The binder covers a patch of a cytochrome c domain-containing protein where several strands lie beside a loop. The strands present leucine, isoleucine and histidine side chains among acidic ones, and the loop adds alanine, threonine, aspartate and another leucine. The binder is a nanobody, numbered sequentially along its chain rather than by an antibody scheme. All structures and changes in binding described here are computed, and none has been checked by measurement.

Target sequence: MLLPLAHEKTELIEVVRITDPMRHLSAEDLVGDDVAIWEPTQANQVLTLIKDLPGSELHRCFIPGWGIRAHSATDLLFQVAFCSRCHGARLRGPSVPAAQMGIHSFDPDSPPARELLERFRGSQSG

Starting nanobody: QVQLQESGGGLVQAGGSLRLSCTASGRTSSILSVGWFRQAPGKDREFVAAILIAGGSTDNAGSVKGRFTISRDNAKNTVYLQMNSLKPEDTAVYYCAARLLGSGSVIKDPNYWGQGTQVTVSS

Predicted structure:
Amino acid sequence: MLLPLAHEKTELIEVVRITDPMRHLSAEDLVGDDVAIWEPTQANQVLTLIKDLPGSELHRCFIPGWGIRAHSATDLLFQVAFCSRCHGARLRGPSVPAAQMGIHSFDPDSPPARELLERFRGSQSG
Amino acid sequence: QVQLQESGGGLVQAGGSLRLSCTASGRTSSILSVGWFRQAPGKDREFVAAILIAGGSTDNAGSVKGRFTISRDNAKNTVYLQMNSLKPEDTAVYYCAARLLGSGSVIKDPNYWGQGTQVTVSS
């Protein structure tokens, strides 16, 4: 999955367990519980997993369960909402070029997607 | 709700130093970052420095790089701005500001502002 160039400025990731997935149809912010913060080492590993996500065919749904907000020291850069059931990830944010905004396909059964899901689930123990 | 209180401003000669403090109260566990801004008479408010409360990553405006250092003491809910090698052009009202977790705020539109503290640098 192609990330915006600004992802290289990421110093922190907020992890959100999405509790109101229908809000994302209206282009609202991520709505859910902030369950963890990933500092630069973990944040960079996760960004690498996201970049390594292979494409797939989009389904006609979008019911995301997990999301992230990526921050520099000063700004919100971008956010991603993941729907494994729908094979879709919605990329948005002030540092995202218009051509990159929207829902991108990914294969939820791929090794990087499985590891990403494990990291999301592991953040709840926290 | 978060309240921010600045302190440590005053009058100093050029080349001198001051340390500003920004103490937070209220729901301080929700604070993502604290930033310092300044506004000189007749000018727009400008960014000075910011720190992420988690992890401690910082960023400084180019005009103060190498002279100002932002730091934190999370146990005291306080962020500091150490200002060294002060110049008359650093004269301004200095404000601290907080961005909250989950708010989607940006640096130029933080969630909370302090009241400001005057820094005056005489030549």

At the start, Leu32 of the binder's CDR1 rests on target Leu12 and His71. In CDR2, Leu52 lies against target Glu11, Leu12 and Ala73, while Ser57 hydrogen-bonds to Glu11. CDR3 stretches from target Glu14 and Ile37 on the strands to Thr74 and Asp75 in the loop, and framework Phe47 also meets target Thr74.

The first mutant carries Ile107Asp in CDR3, and predicted affinity falls sharply. The isoleucine sits against target Thr74 and Asp75, with a hydrogen bond from its backbone to Asp75. The mutant cannot be placed reliably, but a carboxylate here would probably lose nonpolar contact and repel the target's aspartate. The starting design is kept.

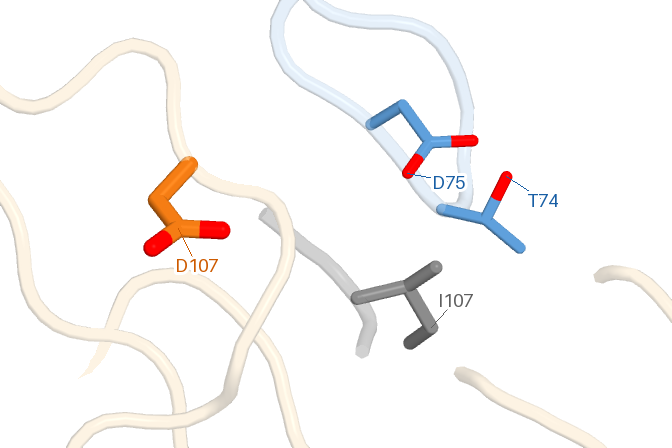
Ile107Asp laid onto the earlier pose beside target Thr74 and Asp75, with the old side chain gray, the new one orange and target residues blue. Throughout, dashed lines are the polar contacts of just the one model drawn; a bond that most other predictions lack is treated as absent in the text.

Gly55Phe in CDR2 and Val106Asn in CDR3 together are predicted to strengthen binding. Glycine only grazes target Glu39, whereas the phenylalanine ring lies across Leu12, Ile37, Trp38 and Glu39. Binder residue 106 stays at the margin, although the backbone of neighboring Ile107 gains a hydrogen bond to that of target Thr74. Covering nonpolar surface with the ring is a plausible benefit, but this pair does not separate the two effects. Both substitutions are carried forward.

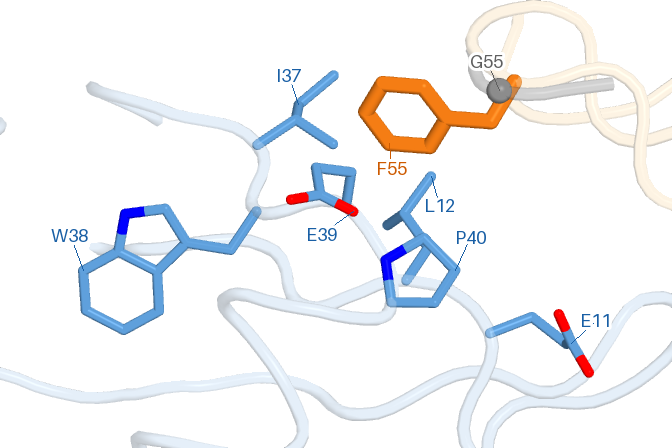
Gly55Phe with target Leu12, Ile37, Trp38 and Glu39.

With Ser33Asp in CDR1 and the reversion Phe55Gly, predicted affinity falls. The ring's contacts disappear, and the new aspartate merely brushes target Ala73 and Thr74. Binder Arg99 also loses its hydrogen bond to the backbone of target Thr74 and its contact with Asp75. The missing ring and the extra charge near an acidic surface could both contribute, and neither change is kept.

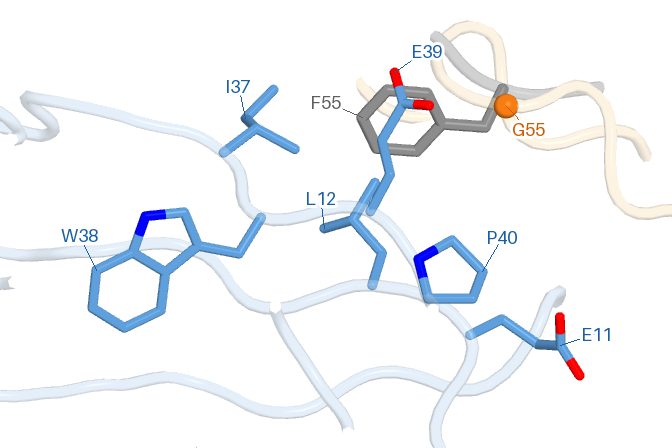
Phe55Gly with target Leu12, Ile37, Trp38 and Glu39.

Leu32His in CDR1 with Leu52Asn in CDR2 is predicted to weaken binding greatly. Both leucines touch target Leu12, with the first also reaching His71 and the second Glu11 and Ala73. No dependable arrangement emerges for the mutant. Polar side chains probably make a poor cover for this shared hydrophobic spot, and the leucines stay.

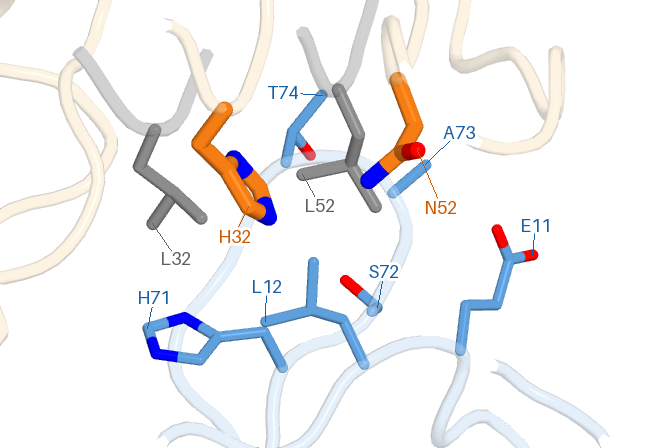
Leu32His and Leu52Asn near target Glu11, Leu12, His71 and Ala73.

Two CDR3 substitutions, Arg99Leu and Leu101Asn, leave predicted affinity about the same. The arginine hydrogen-bonds to target His71 and the Thr74 backbone and leans on Asp75, whereas leucine makes no lasting contact. At position 101, contact with target Glu14 and Ile37 becomes marginal, and binder Ile107 also loses its backbone bond to target Thr74. The contacts do not explain why these losses cost so little. The best design so far is unchanged.

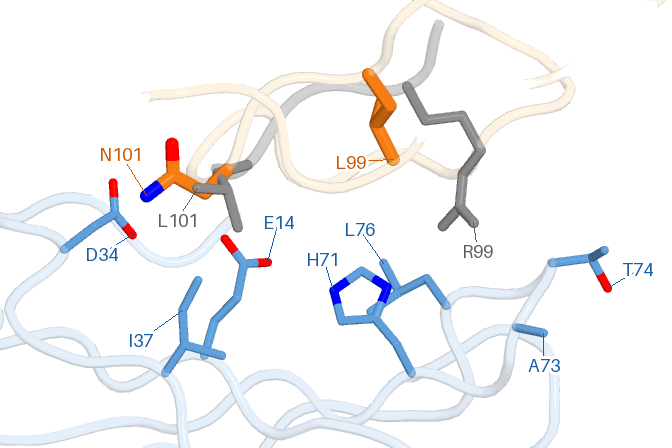
Arg99Leu and Leu101Asn with target Glu14, Ile37, His71 and Thr74.

When Leu101Asn is paired instead with Leu52Trp, predicted affinity falls steeply. The leucines normally cover target Glu14 and Ile37 from CDR3 and Glu11, Leu12 and Ala73 from CDR2, but the mutant's position is uncertain. Because Asn101 is tolerated in the preceding pair, suspicion falls on the tryptophan, whose double ring may not fit the leucine's space. The pair is dropped.

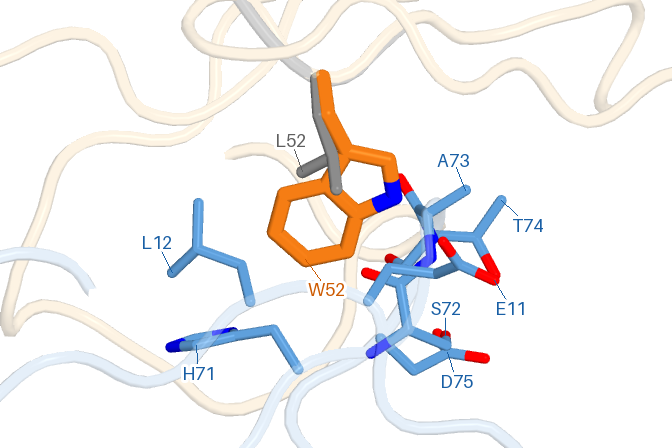
Leu52Trp laid onto the earlier pose, near target Glu11, Leu12 and Ala73.

Gly102Tyr and Ile107Leu, both in CDR3, are predicted to weaken binding. Tyrosine preserves the hydrogen bond from the binder backbone to target Glu14 and adds contact with Glu14 and Asp34. Leu107 holds on to target Thr74 but loses the backbone bond to Asp75. That loss, or the cost of shielding carboxylates from water with a ring, may outweigh the added contact. Neither substitution is retained.

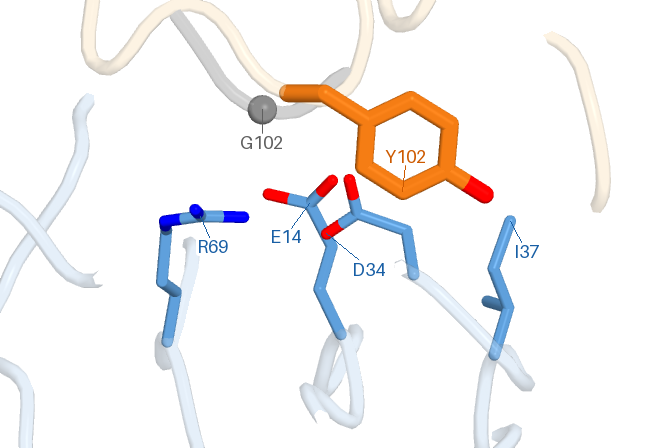
Gly102Tyr with target Glu14, Asp34, Ile37 and Arg69.

Predicted affinity falls a long way with Leu52Met and Ala54Gly in CDR2. The alanine has no stable target contact in the best design so far, while the leucine fits against target Glu11, Leu12 and Ala73. The mutant yields no trustworthy complex and is set aside. Methionine is also hydrophobic, so leucine's branched shape may matter, though glycine could equally be loosening the binder loop.

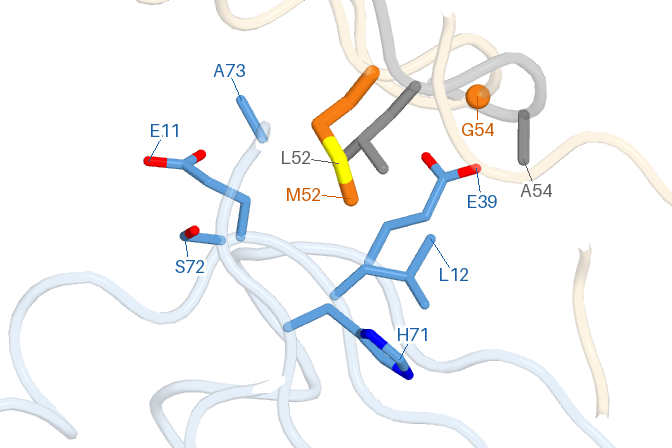
Leu52Met and Ala54Gly near target Glu11, Leu12, Glu39 and Ala73.

Combining Leu32Ile in CDR1 with Gly104Asp in CDR3 is predicted to weaken binding. Isoleucine meets target Leu12 and His71 just as leucine does. Gly104 only skims target Leu76, but an aspartate there brings negative charge close to target Asp29. Repulsion is a reasonable explanation, although the altered branching at binder position 32 cannot be excluded. Both changes are discarded.

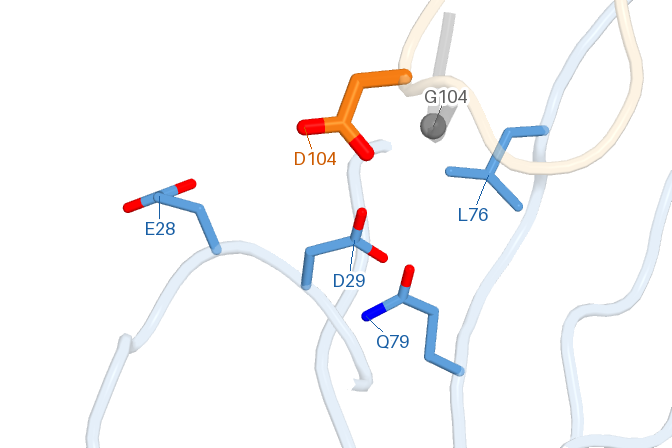
Gly104Asp with target Glu28, Asp29, Leu76 and Gln79.

For Phe55Tyr in CDR2 with Gly102Asp in CDR3, predicted affinity falls sharply. The mutant has no reliable placement, so only the old contacts offer clues. Tyrosine adds a hydroxyl to the ring covering target Leu12 and Ile37, and aspartate adds an acid where the binder backbone bonds to target Glu14. Either could be unfavorable, and Phe55 and Gly102 remain.

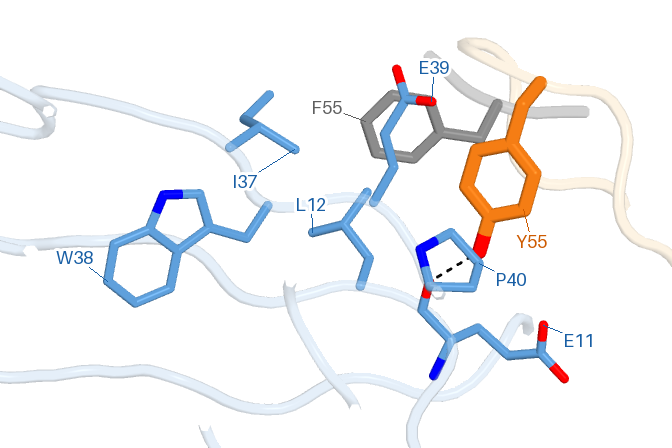
Phe55Tyr with target Leu12, Ile37, Trp38 and Glu39.

The next mutant combines Phe55Gly and Ser57Ala in CDR2, and predicted affinity rises. The ring's contacts with target Leu12, Ile37, Trp38 and Glu39 are largely lost, and residue 57 gives up its hydrogen bond to target Glu11 while still lying against it. These losses do not account for the gain. Perhaps a methyl group suits this partly covered position better than a hydroxyl that must shed water. This mutant becomes the best design so far.

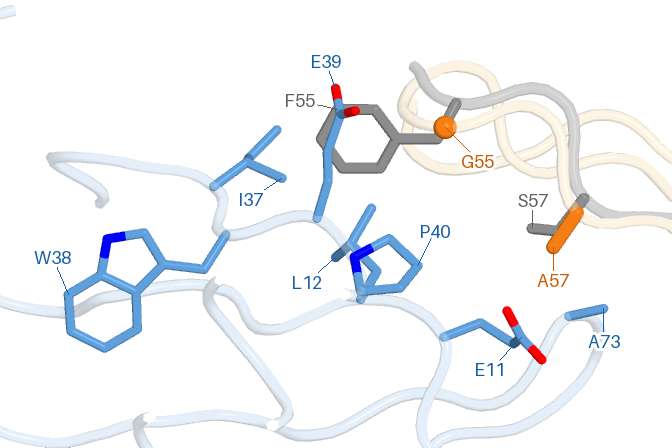
Phe55Gly and Ser57Ala with target Glu11, Leu12, Ile37, Glu39 and Ala73.

Thr58Tyr in CDR2, together with the reversion Asn106Val, is predicted to strengthen binding. Residue 58 only brushes target Ala73 before and after, but valine settles against target Leu76, a nonpolar pairing that asparagine lacks. Elsewhere, binder Ala50 gains contact with target Thr74 as binder Asp59 loses it, Ala57 reaches target Ala73, and the Gly102 backbone bonds to target Asp34. The interface appears to shift, so neither substitution can take sole credit. Both are carried forward.

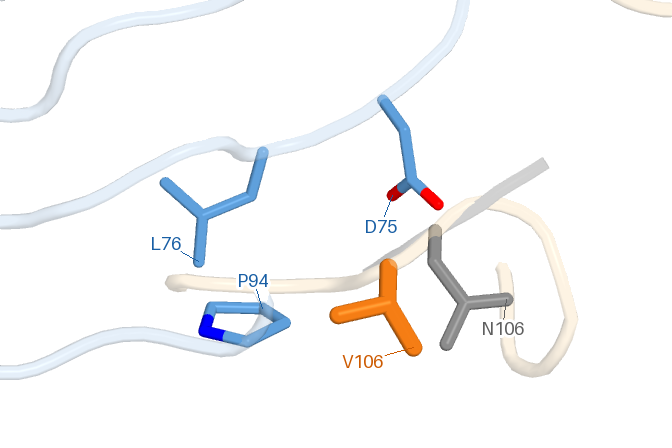
Asn106Val with target Asp75, Leu76 and Pro94.

Ala50Trp in CDR2 is predicted to weaken binding severely. The alanine's methyl group sits directly against target Thr74, and with tryptophan the complex can no longer be modelled with confidence. There is probably too little room against the target loop for so large a side chain, and alanine is kept.

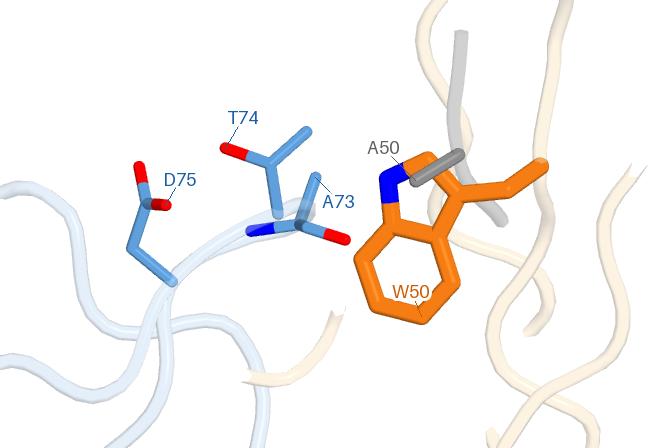
Ala50Trp with target Ala73, Thr74 and Asp75.

With Leu52Tyr alone, predicted affinity falls steeply. Leucine's fit against target Glu11, Leu12 and Ala73 gives way to an uncertain binding arrangement. Here the loss belongs to position 52 itself, and it agrees with the paired mutants containing asparagine, tryptophan and methionine. The site seems to need leucine's size and shape as well as its nonpolar character, and Leu52 stays.

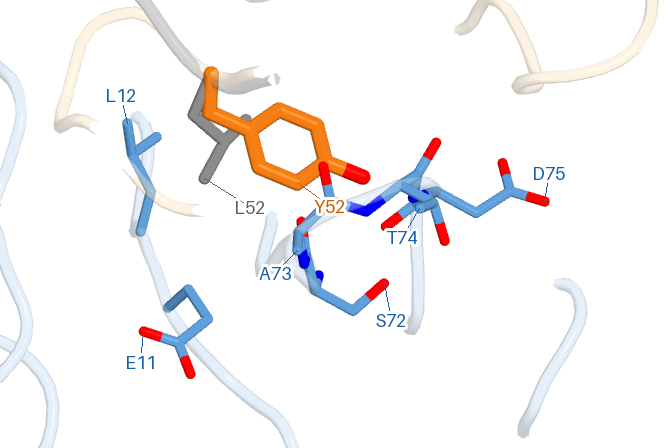
Leu52Tyr laid onto the earlier pose, near target Glu11, Leu12 and Ala73.

Val106Trp in CDR3 is predicted to weaken binding. Despite its size, tryptophan only grazes target Leu76, where valine makes firm contact. Binder Ala50 and Ala57 also lose their contacts with target Thr74 and Ala73, suggesting that the bulky ring nudges the nanobody away from the loop. Valine is retained.

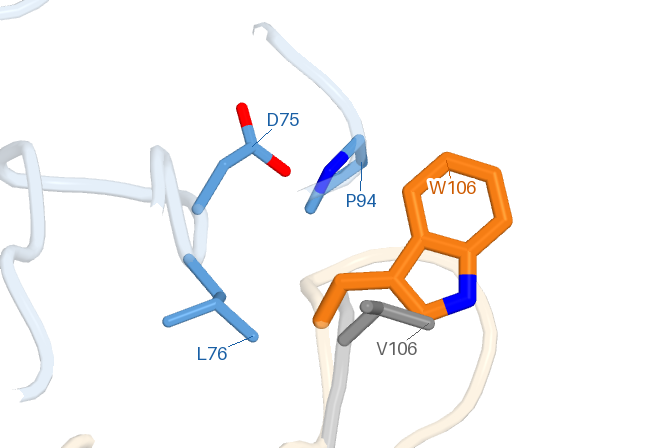
Val106Trp with target Asp75, Leu76 and Pro94.

When Gly55Phe is made on its own, predicted affinity rises. A glancing contact with target Glu39 again becomes a broad one across Leu12, Ile37, Trp38 and Glu39, although binder Ala54 loses its contact with target Ile37. This mutant isolates the benefit of the ring, which probably comes from burying nonpolar surface. It also suggests that Ser57Ala earlier helped in spite of the ring's removal. Phe55 joins the best design so far.

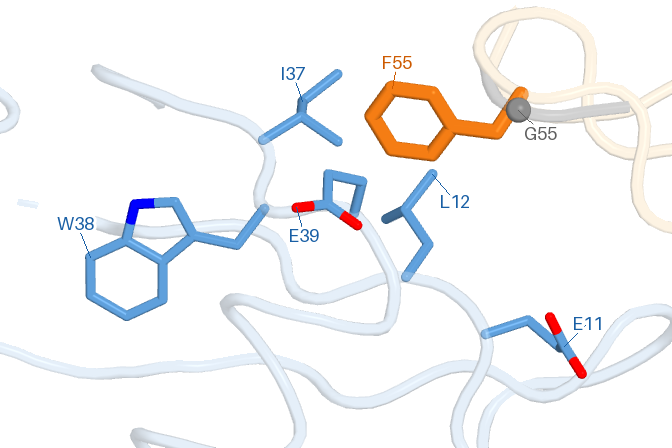
Gly55Phe with target Glu11, Leu12, Ile37, Trp38 and Glu39.

Asp59Ser in CDR2 with Ile107Gln in CDR3 is predicted to weaken binding greatly. Residue 59 remains at the fringe of target Ala73 and Thr74, but glutamine keeps neither isoleucine's contact with target Asp75 nor its backbone hydrogen bond. Binder Ala57 parts from target Ala73, and a new bond from the binder's Ser105 backbone to target Asp29 does not compensate. As with Ile107Asp, a polar side chain at 107 is the likely problem, though it is not isolated here. Neither change is kept.

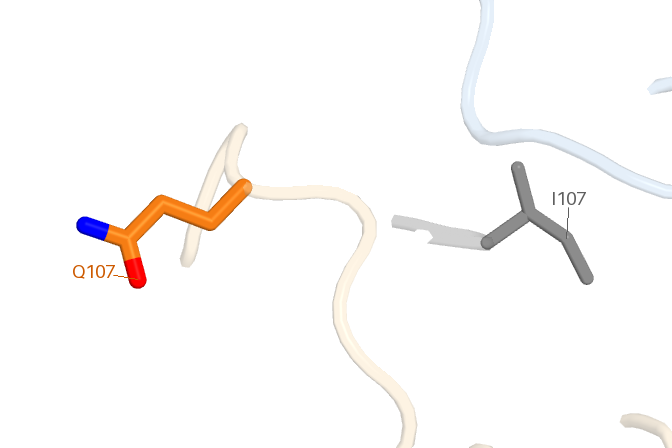
Ile107Gln, with the earlier binder laid onto the mutant's pose.

The best design overall differs from the start by Gly55Phe, Ser57Ala and Thr58Tyr, with position 106 restored to valine. Its predicted affinity is far higher than that of the starting nanobody, and its interface is modelled with confidence.

Final nanobody: QVQLQESGGGLVQAGGSLRLSCTASGRTSSILSVGWFRQAPGKDREFVAAILIAFGAYDNAGSVKGRFTISRDNAKNTVYLQMNSLKPEDTAVYYCAARLLGSGSVIKDPNYWGQGTQVTVSS

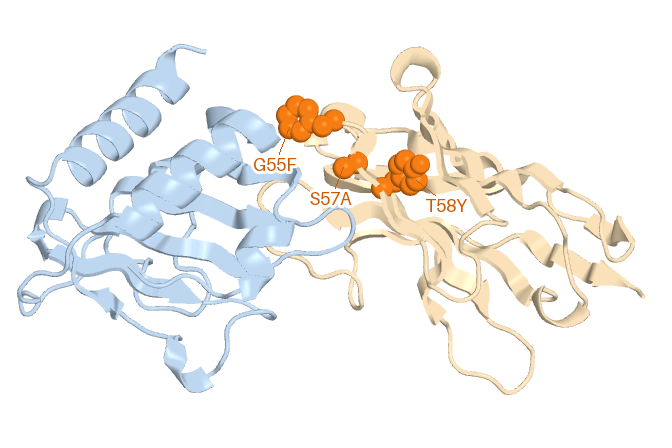
The final complex, with the target pale blue, the binder pale orange and the side chains that differ from the start as orange spheres.

The predictions favor a binder that covers the nonpolar parts of this acidic surface with closely fitted side chains. Around target Leu12, that means Leu32, Leu52 and Phe55, with the clearest evidence for the latter two. Along the target loop from Ala73 to Leu76, they favor small alanines at binder positions 50 and 57 and branched hydrophobic residues at 106 and 107. Tyr58 accompanies a predicted gain, but its own role is unresolved. Target Glu14, Asp34 and Asp75 take hydrogen bonds from the binder backbone at Gly102 and Ile107, whereas the side chains of binder Arg99 and Leu101 can be replaced together with little predicted effect.

The predictions disfavor replacing Leu52, putting tryptophan at 50 or 106, and making 107 polar. Every mutant that adds an aspartate, whether at binder position 33, 102, 104 or 107, also has lower predicted affinity. Only the substitution at 107 is made alone, but the pattern argues against bringing more negative charge to this face of the target.